# Mutating a minibinder against an IS110 transposase

The starting design is a 68-residue minibinder that lays its four strands against an IS110 family transposase from Alphaproteobacteria, meeting both helices and the target's C-terminal tail.

Target sequence: MIQQLSGPVKVGFEATGGHEWVLWTELVDAGIIAVQLSPAQIKAFALSRGTLAKTDRIDAELIARFMAFRPEAGRELPDENLRILRTLTTRRGQIVEMRKRLRAQISARRKQGVSADVETLDDELKEVLDTQIDDIERRIENVIAQVETLAAKANLLRSIPGIGPVSAAMLIAELPELGRMTSGEAAAMTGLAPVPHDSGAMRGRRTIAGGRRSLRHVLFQAALAAACHNPILRPVAKRLKERGKPHKLTIIAIARRLVTIANAIIKTGAPWQPQPDK

Starting binder: MKVPNVRLFIVYERNGKKRLIAADIDKIDLDIDKVNIVKAYQFDGDGELVEVEIYIDSDGKLRYRRLS

The two are predicted to dock like this:
């Protein structure tokens, strides 16, 4: 159901179980600000005002009053370029997982003694997966390069020692909130620290369209590289290990620091510089 | 010999361009008359960046204090 509101054209619609994608895309293409609203939140608002509906029906007037009460409510459709980028990074992750499973299958078959024909088929499939990963990475780079705001973010992120082009692209796609968080909210994105309820989770959820497991994987991989290559984070990792912290927990602690640095760099627009200007 | 363990992240602006550097407070090599310090941060014990203020004391030395 589409509801139009006053001011700049802004449309609120309730979630309908996933069929709203076509409508959402058409509204954005027409230049209309569209937000997706939770029916549960709308009904809670109606109950809290003492206007208990005799039916459970949500209507246009109730939606309009809810949006006026909470103008920040709802999830906006992501920018089309960010959505394209997210689709590509999601697909890349799927193909990487397929390649990981194929490698495990090849190892198991080798232990059993496999014919040369099966080995040839395995090698051919692995080459197809490798080629598709390379092609997807090239497409990701093209999307970022063609969009000035994405290119600027990528350049800022790549200034951080230990963050390369792939990691920068994955962070842009998986963590669009970068630059708009408090340090505590950014740190909470690792998913392993106790998260203050109001500072991290609420804001992060409103700007991410996708699974948080993928984000945590991206942060962990970036932290592995940063623990080796970042001159500030490498000695932190060494000290944590010397104090007895297990490897995985050490990398998560590095990820926490890395994401707060990345958030500050995007927020300030200041690239990391190894030496100060003279 | 004392090894400095206080590491600051300093965002400064010079000629309209912002930069972030990581430096120990005792080894900050910035001409403070020629740059504008925009923000500075320090890691706390939990790995969060907390804002600090950079100032010059009565002896002309760079100092910092936490804002929170």
């Amino acid at each position: 159901m589409i509801q139009q509101l006053s001011g700049p054209v802004k449309v609120g619609f309730e979630a309908t179980g996933g069929h709203e994608w076509v409508l959402w895309t058409e509204l954005v293409d027409a230049g209309i600000i569209a937000v997706q609203l939770s029916p549960a939140q709308i009904k809670a608002f109606a109950l809290s005002r003492g206007t208990l509906a005799k039916t459970d029906r949500i209507d246009a007037e109730l939606i309009a009053r809810f949006m006026a009460f909470r103008p920040e409510a709802g999830r906006e459709l992501p920018d089309e370029n960010l959505r394209i980028l997210r689709t590509l990074t999601t697909r890349r992750g799927q193909i990487v997982e397929m390649r990981k499973r194929l490698r495990a299958q090849i190892s198991a078959r080798r232990k059993q003694g496999v014919s040369a024909d099966v080995e040839t088929l395995d090698d051919e499939l692995k080459e197809v997966l490798d080629t598709q990963i390379d092609d997807i990475e090239r497409r990701i780079e093209n999307v970022i390069a063609q969009v000035e705001t994405l290119a600027a973010k990528a350049n800022l992120l790549r200034s951080i020692p230990g963050i390369g082009p792939v990691s920068a692209a994955m962070l842009i796609a998986e963590l669009p909130e970068l630059g708009r968080m408090t340090s505590g909210e950014a740190a909470a994105m690792t998913g392993l620290a106790p998260v203050p309820h109001d500072s991290g989770a609420m804001r992060g959820r409103r700007t991410i369209a996708g699974g948080r497991r993928s984000l945590r994987h991206v942060l962990f991989q970036a932290a592995l590289a940063a623990a080796c290559h970042n001159p500030i984070l490498r000695p932190v990792a060494k000290r944590l290990k010397e104090r007895g912290k297990p490897h995985k927990l050490t990398i998560i602690a590095i990820a926490r620091r890395l994401v707060t640095i990345a958030n500050a760099i995007i927020k300030t627009g200041a690239p990391w510089q190894p030496q100060p200007d003279k | 010999m004392k090894v400095p363990n206080v590491r600051l992240f300093i965002v400064y602006e010079r000629n309209g361009k912002k930069r972030l550097i990581a430096a120990d407070i005792d080894k900050i090599d910035l001409d403070i008359d020629k740059v504008n310090i925009v923000k500075a941060y320090q890691f706390d014990g939990d790995g969060e960046l907390v804002e600090v203020e950079i100032y010059i004391d009565s002896d002309g030395k760079l100092r910092y204090r936490r804002l929170s």

The binder's Phe9, Leu20, Ala22, Phe43 and Leu49 cover a hydrophobic surface that includes the target's Ile232, Ile261, Ile265 and Trp272. Its second strand also forms backbone hydrogen bonds with the tail. Throughout, residues numbered above 68 belong to the target, and the rest to the binder.

All structures and binding outcomes here come from computation, not measurement. Each variant is built on, and compared with, the best design so far, called the reference.

## I21M

Q: Ile21, on the binder's second strand, rests against the target's Pro276. Say we introduce I21M: gain, loss, or no real change in binding?

A: A predicted loss. Methionine only grazes Gln273, and Lys18 loses its hydrogen bond to the Thr268 backbone. The stiffer, branched isoleucine may support the tail better, and it stays.

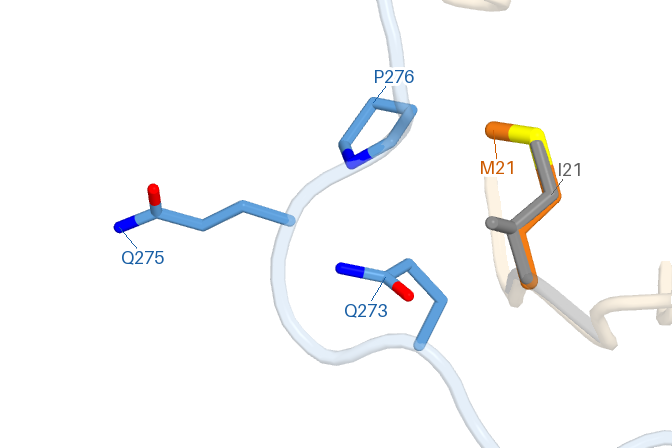
I21M near Gln273, Gln275 and Pro276, with the old side chain gray, the new one orange and target residues blue. Dashes in these pictures mark polar contacts in a single prediction; the text counts only contacts that most of the models share.

## L30M and F43V

Q: Leu30, in a loop, brushes Pro276, while Phe43 on the third strand lies against Leu233, Arg257 and Ile261. Do L30M and F43V cost us anything?

A: Yes, predicted binding falls sharply, and the binder cannot be placed reliably. Valine is probably too small to replace the ring, though the two mutations are not tested separately.

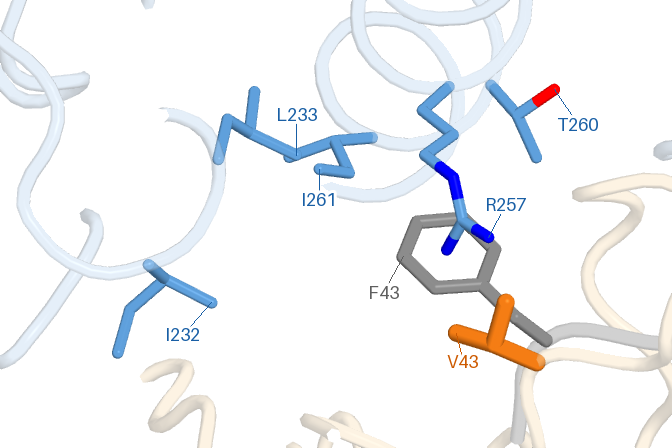
F43V beside the target's Leu233, Arg257 and Ile261.

## R14F, A22L, Y41I and D44N

Q: Arg14 on the first strand hydrogen-bonds to the Lys278 backbone, and Ala22 on the second nestles against Ile232 and Trp272. On the third, Tyr41 meets Ala264 and Asp44 skims Arg257. Do R14F, A22L, Y41I and D44N help or hurt?

A: They hurt badly in the prediction, leaving no trustworthy arrangement to inspect. Leucine might crowd alanine's niche, and phenylalanine cannot supply arginine's hydrogen bond, but any of the four could be responsible.

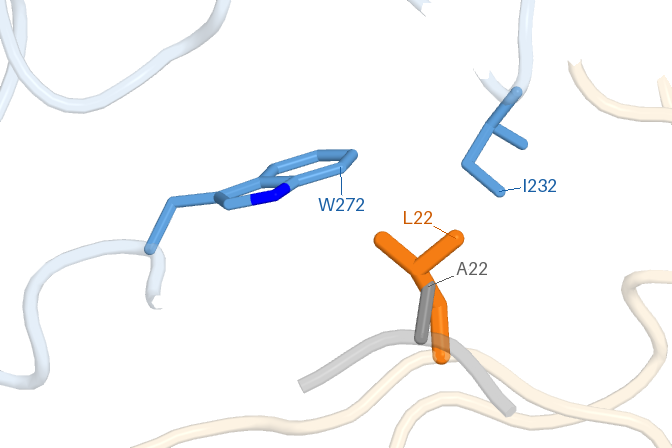
A22L, overlaid on the reference pose, beside the target's Ile232 and Trp272.

## A22M and D29Q

Q: Ala22 contacts Ile232 and Trp272, while the loop residue Asp29 hardly reaches Pro276. Good or bad for binding: A22M with D29Q?

A: Very bad, as modelled, with no dependable binding position. Since Asp29 has so little contact, the likelier culprit is a long methionine where only a methyl group sat.

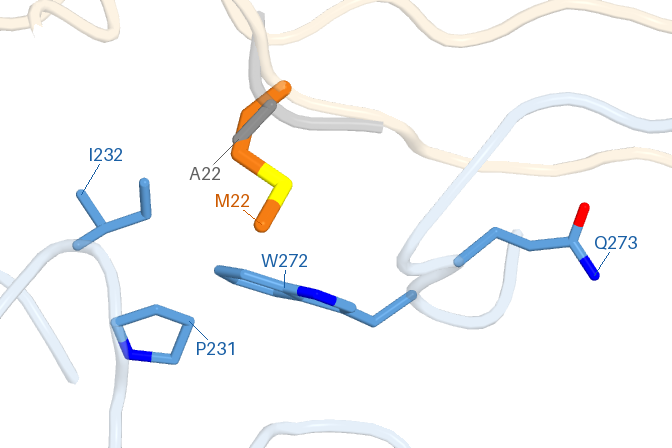
A22M among the target's Pro231, Ile232, Trp272 and Gln273.

## R7K, R14Q, A22E and F43M

Q: Arg7 on the first strand leans on Ile232, Arg14 bonds to Lys278, and Ala22 and Phe43 cover the surface around Trp272 and Ile261. Would you expect R7K, R14Q, A22E and F43M to loosen the binder's hold?

A: Yes, the computed hold loosens greatly, and no convincing complex emerges. Burying glutamate's charge against hydrophobic residues is a plausible cause, though its effect cannot be separated from the others. The starting design remains the reference.

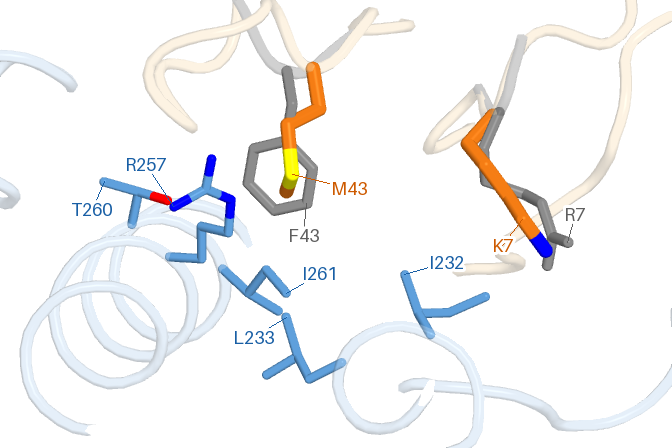
F43M and R7K, overlaid on the reference pose, near the target's Ile232, Leu233, Arg257 and Ile261.

## K18R and D29N

Q: Lys18 on the second strand hydrogen-bonds to the Thr268 backbone and touches Ala270, while Asp29 sits at the edge of Pro276. Say we engineer in K18R and D29N: gain, loss, or no real change?

A: A predicted gain, and this variant becomes the reference. Arg18 repeats lysine's contacts and Asn29 remains marginal, so the contacts do not explain the improvement.

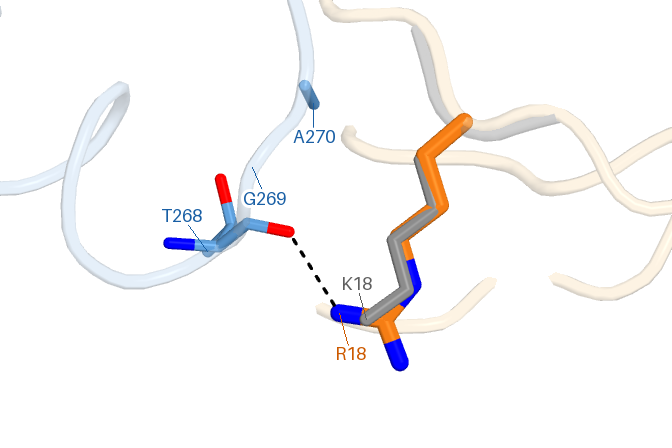
K18R alongside the target's Thr268, Gly269 and Ala270.

## R7P

Q: Arg7 lies against the target's hydrophobic Ile232. Does R7P cost us anything in binding?

A: No, predicted binding improves, and the mutation is kept. Pro7 still meets Ile232, but contacts along the tail rearrange. Ile21 moves from Pro276 to Gln275, and the backbones of Lys27 and Asn29 gain hydrogen bonds to Gln275. The bonds from Tyr12 to Asp277 and from Arg19 to Gln273 disappear.

Proline is compact and uncharged, and it restricts the backbone. It may suit Ile232 better while steadying the strand.

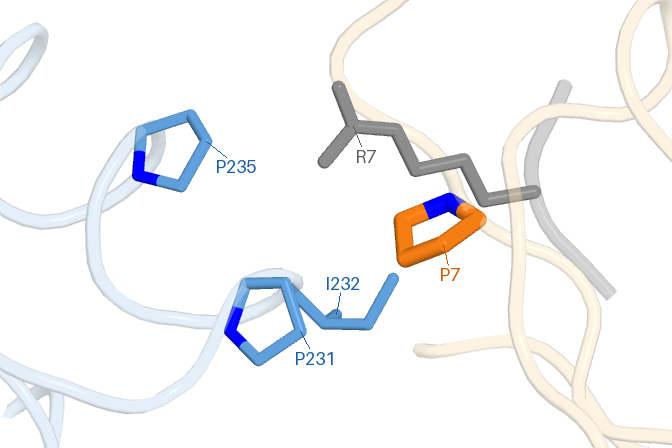
R7P next to the target's Pro231, Ile232 and Pro235.

## V11A, L20M, D26S and E48A

Q: Val11 on the first strand touches Thr268 and Ala270. Leu20 contacts Ile265 and Trp272 while pairing its backbone with Pro271 and Gln273. Asp26, in a loop, has no lasting contact, and Glu48 on the fourth strand meets Gly184. Do V11A, L20M, D26S and E48A help or hurt?

A: They help in the prediction, and all four carry forward. Met20 keeps the backbone pairing and now lies against Ala264, Ile265 and Ala270. Ala11 retains Thr268, which Lys39 and Tyr41 now also reach. Ala48 meets Ser183, and Ser26 finds no steady partner.

A smaller residue at 11 and a flexible one at 20 may let the sheet settle around Thr268, but no single mutation can take the credit.

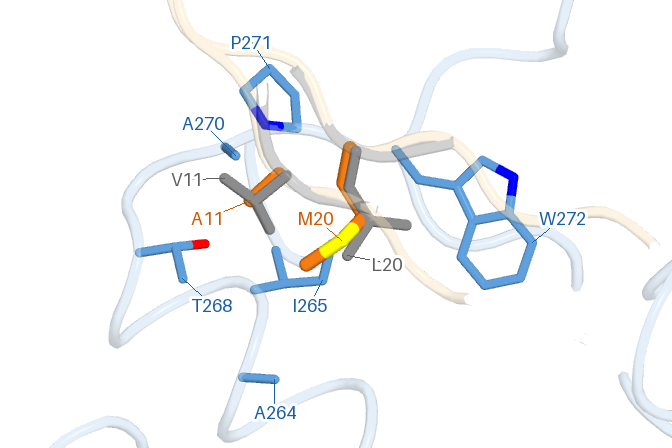
L20M and V11A around the target's Ala264, Ile265, Thr268 and Ala270.

## Y12L and I21D

Q: Tyr12 on the first strand now lacks a stable target contact, while Ile21 rests on Gln275. Good or bad for binding: Y12L with I21D?

A: Bad, by a wide predicted margin, and the binder's placement becomes uncertain. Aspartate is charged and a poor strand former, so it may disturb the strand that pairs with the tail. Losing Tyr12 could also matter.

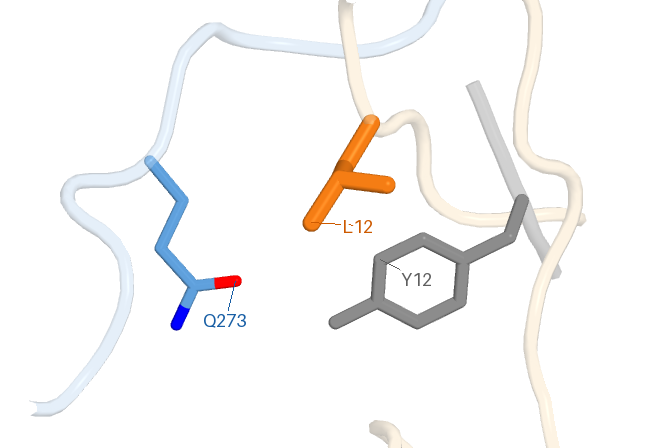
Y12L, overlaid on the reference pose, near the target's Gln273.

## P7L, R19D, A22E and L49V

Q: Pro7 and Ala22 share Ile232, and Arg19 hydrogen-bonds to Gln273 again in the current reference. Leu49 on the fourth strand covers Thr260 and Ile261, with its backbone bonded to Ser183. Would you expect P7L, R19D, A22E and L49V to loosen the hold?

A: Yes, the modelled hold is far weaker, with no reliable structure to read. Glutamate at 22 is again a suspect, alongside the charge reversal at 19, the lost proline and the shorter side chain at 49.

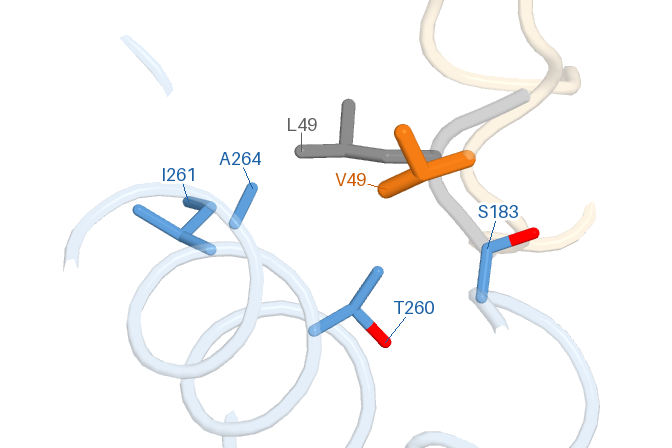
L49V near the target's Ser183, Thr260, Ile261 and Ala264.

## Y41R

Q: Tyr41 spans the target's Ala264 and Thr268. Say we make Y41R alone: gain, loss, or no real change?

A: A large predicted loss, leaving the binder without a well-defined position. This small, uncharged patch probably favors a broad ring over a flexible, charged chain.

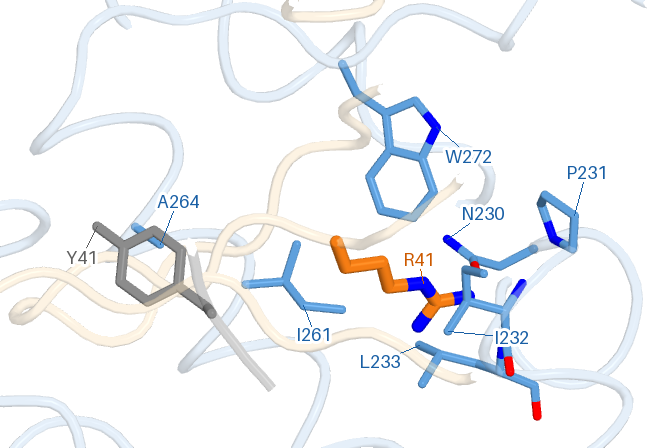
Y41R, overlaid on the reference pose, with target residues including Ile232, Ile261, Ala264 and Trp272.

## F43H and L49W

Q: Phe43 and Leu49 both press on Ile261, and also on Arg257 and Thr260, respectively. Do F43H and L49W cost us anything?

A: Yes, a great deal of predicted binding, and no credible placement remains. Histidine may be too polar here, tryptophan too bulky, or both.

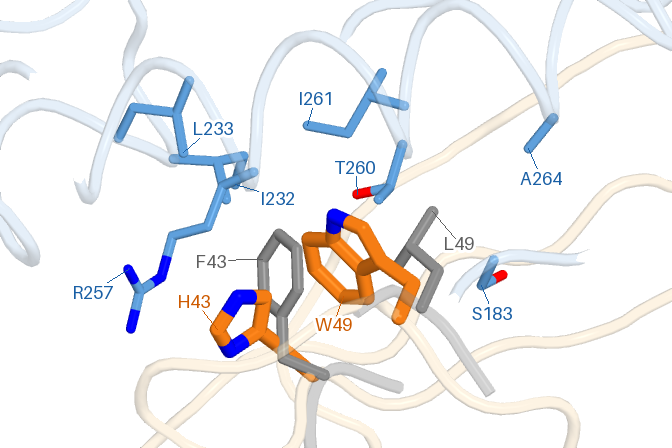
L49W and F43H around the target's Ser183, Arg257, Thr260 and Ile261.

## M20Y

Q: Met20 fits against Ala264, Ile265 and Ala270, with its backbone paired to the tail. Does M20Y help or hurt?

A: It hurts predicted binding severely. Tyr20 keeps those contacts and even adds a hydrogen bond to Thr268, but the binder shifts. Phe9 loses Ile232, Ala11 loses Thr268, and Arg18 loses its bond to the Thr268 backbone. The rigid ring seems to win local contacts at its neighbors' expense.

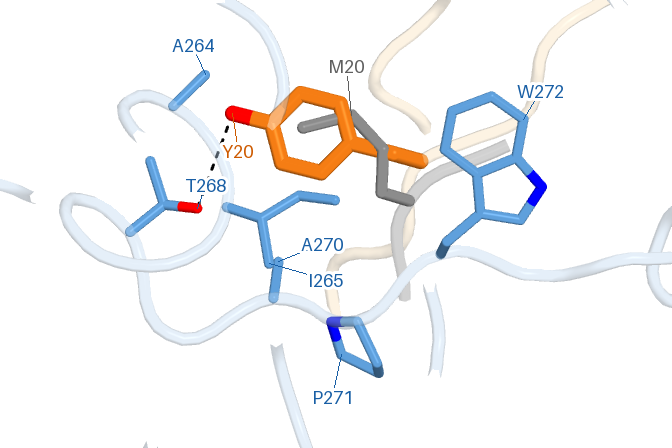
M20Y among the target's Ala264, Ile265, Thr268 and Ala270.

## N5F

Q: Asn5, in a loop, makes only glancing contact with Arg239. Good or bad for binding: N5F?

A: Neither: predicted binding is about the same, so the reference stands. Phe5 reaches Ile232, Pro235, Val236 and Arg239, and the Gly47 backbone gains a hydrogen bond to Thr260. Why these additions bring no clear benefit is not evident from the contacts.

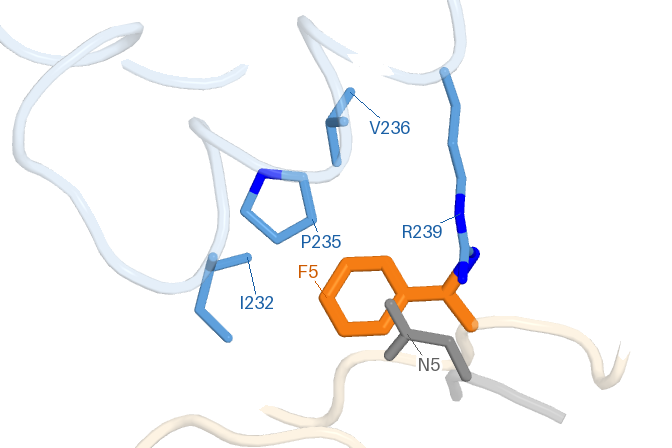
N5F beside the target's Ile232, Pro235, Val236 and Arg239.

## The final design

The best design carries R7P, V11A, K18R, L20M, D26S, D29N and E48A. It is predicted to bind far better than the start, with a confidently modelled interface.

Final binder: MKVPNVPLFIAYERNGKRRMIAADISKINLDIDKVNIVKAYQFDGDGALVEVEIYIDSDGKLRYRRLS

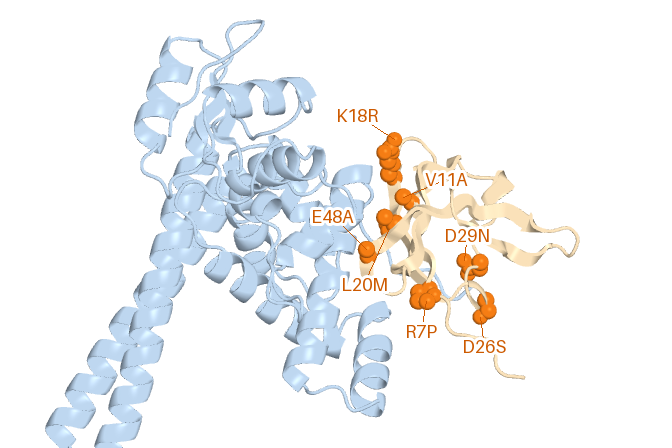
The final complex, with the target pale blue, the binder pale orange and side chains that differ from the start as orange spheres.

## What this target wants

The predictions favor a closely fitted hydrophobic face: compact Pro7 and Ala22 at Ile232, Phe9 across Ile232, Ile261 and Trp272, and Phe43 and Leu49 at Ile261. Around Ala264 and Thr268, they favor aromatic Tyr41, with flexible Met20 and small Ala11 supported as part of a group.

Along the tail, the favored design pairs the backbone at position 20 with Pro271 and Gln273. It keeps branched Ile21 at Gln275 and adds hydrogen bonds from Arg18, Arg19 and the loop residues Lys27 and Asn29.

The clearest choices to avoid, each predicted to harm binding on its own, are tyrosine at 20, methionine at 21 and arginine at 41. Larger or charged residues at 22 and replacements at 43 or 49 also look risky, though they appear only alongside other mutations. Overall, the predictions reward the fit of the whole sheet more than extra contacts at any one position.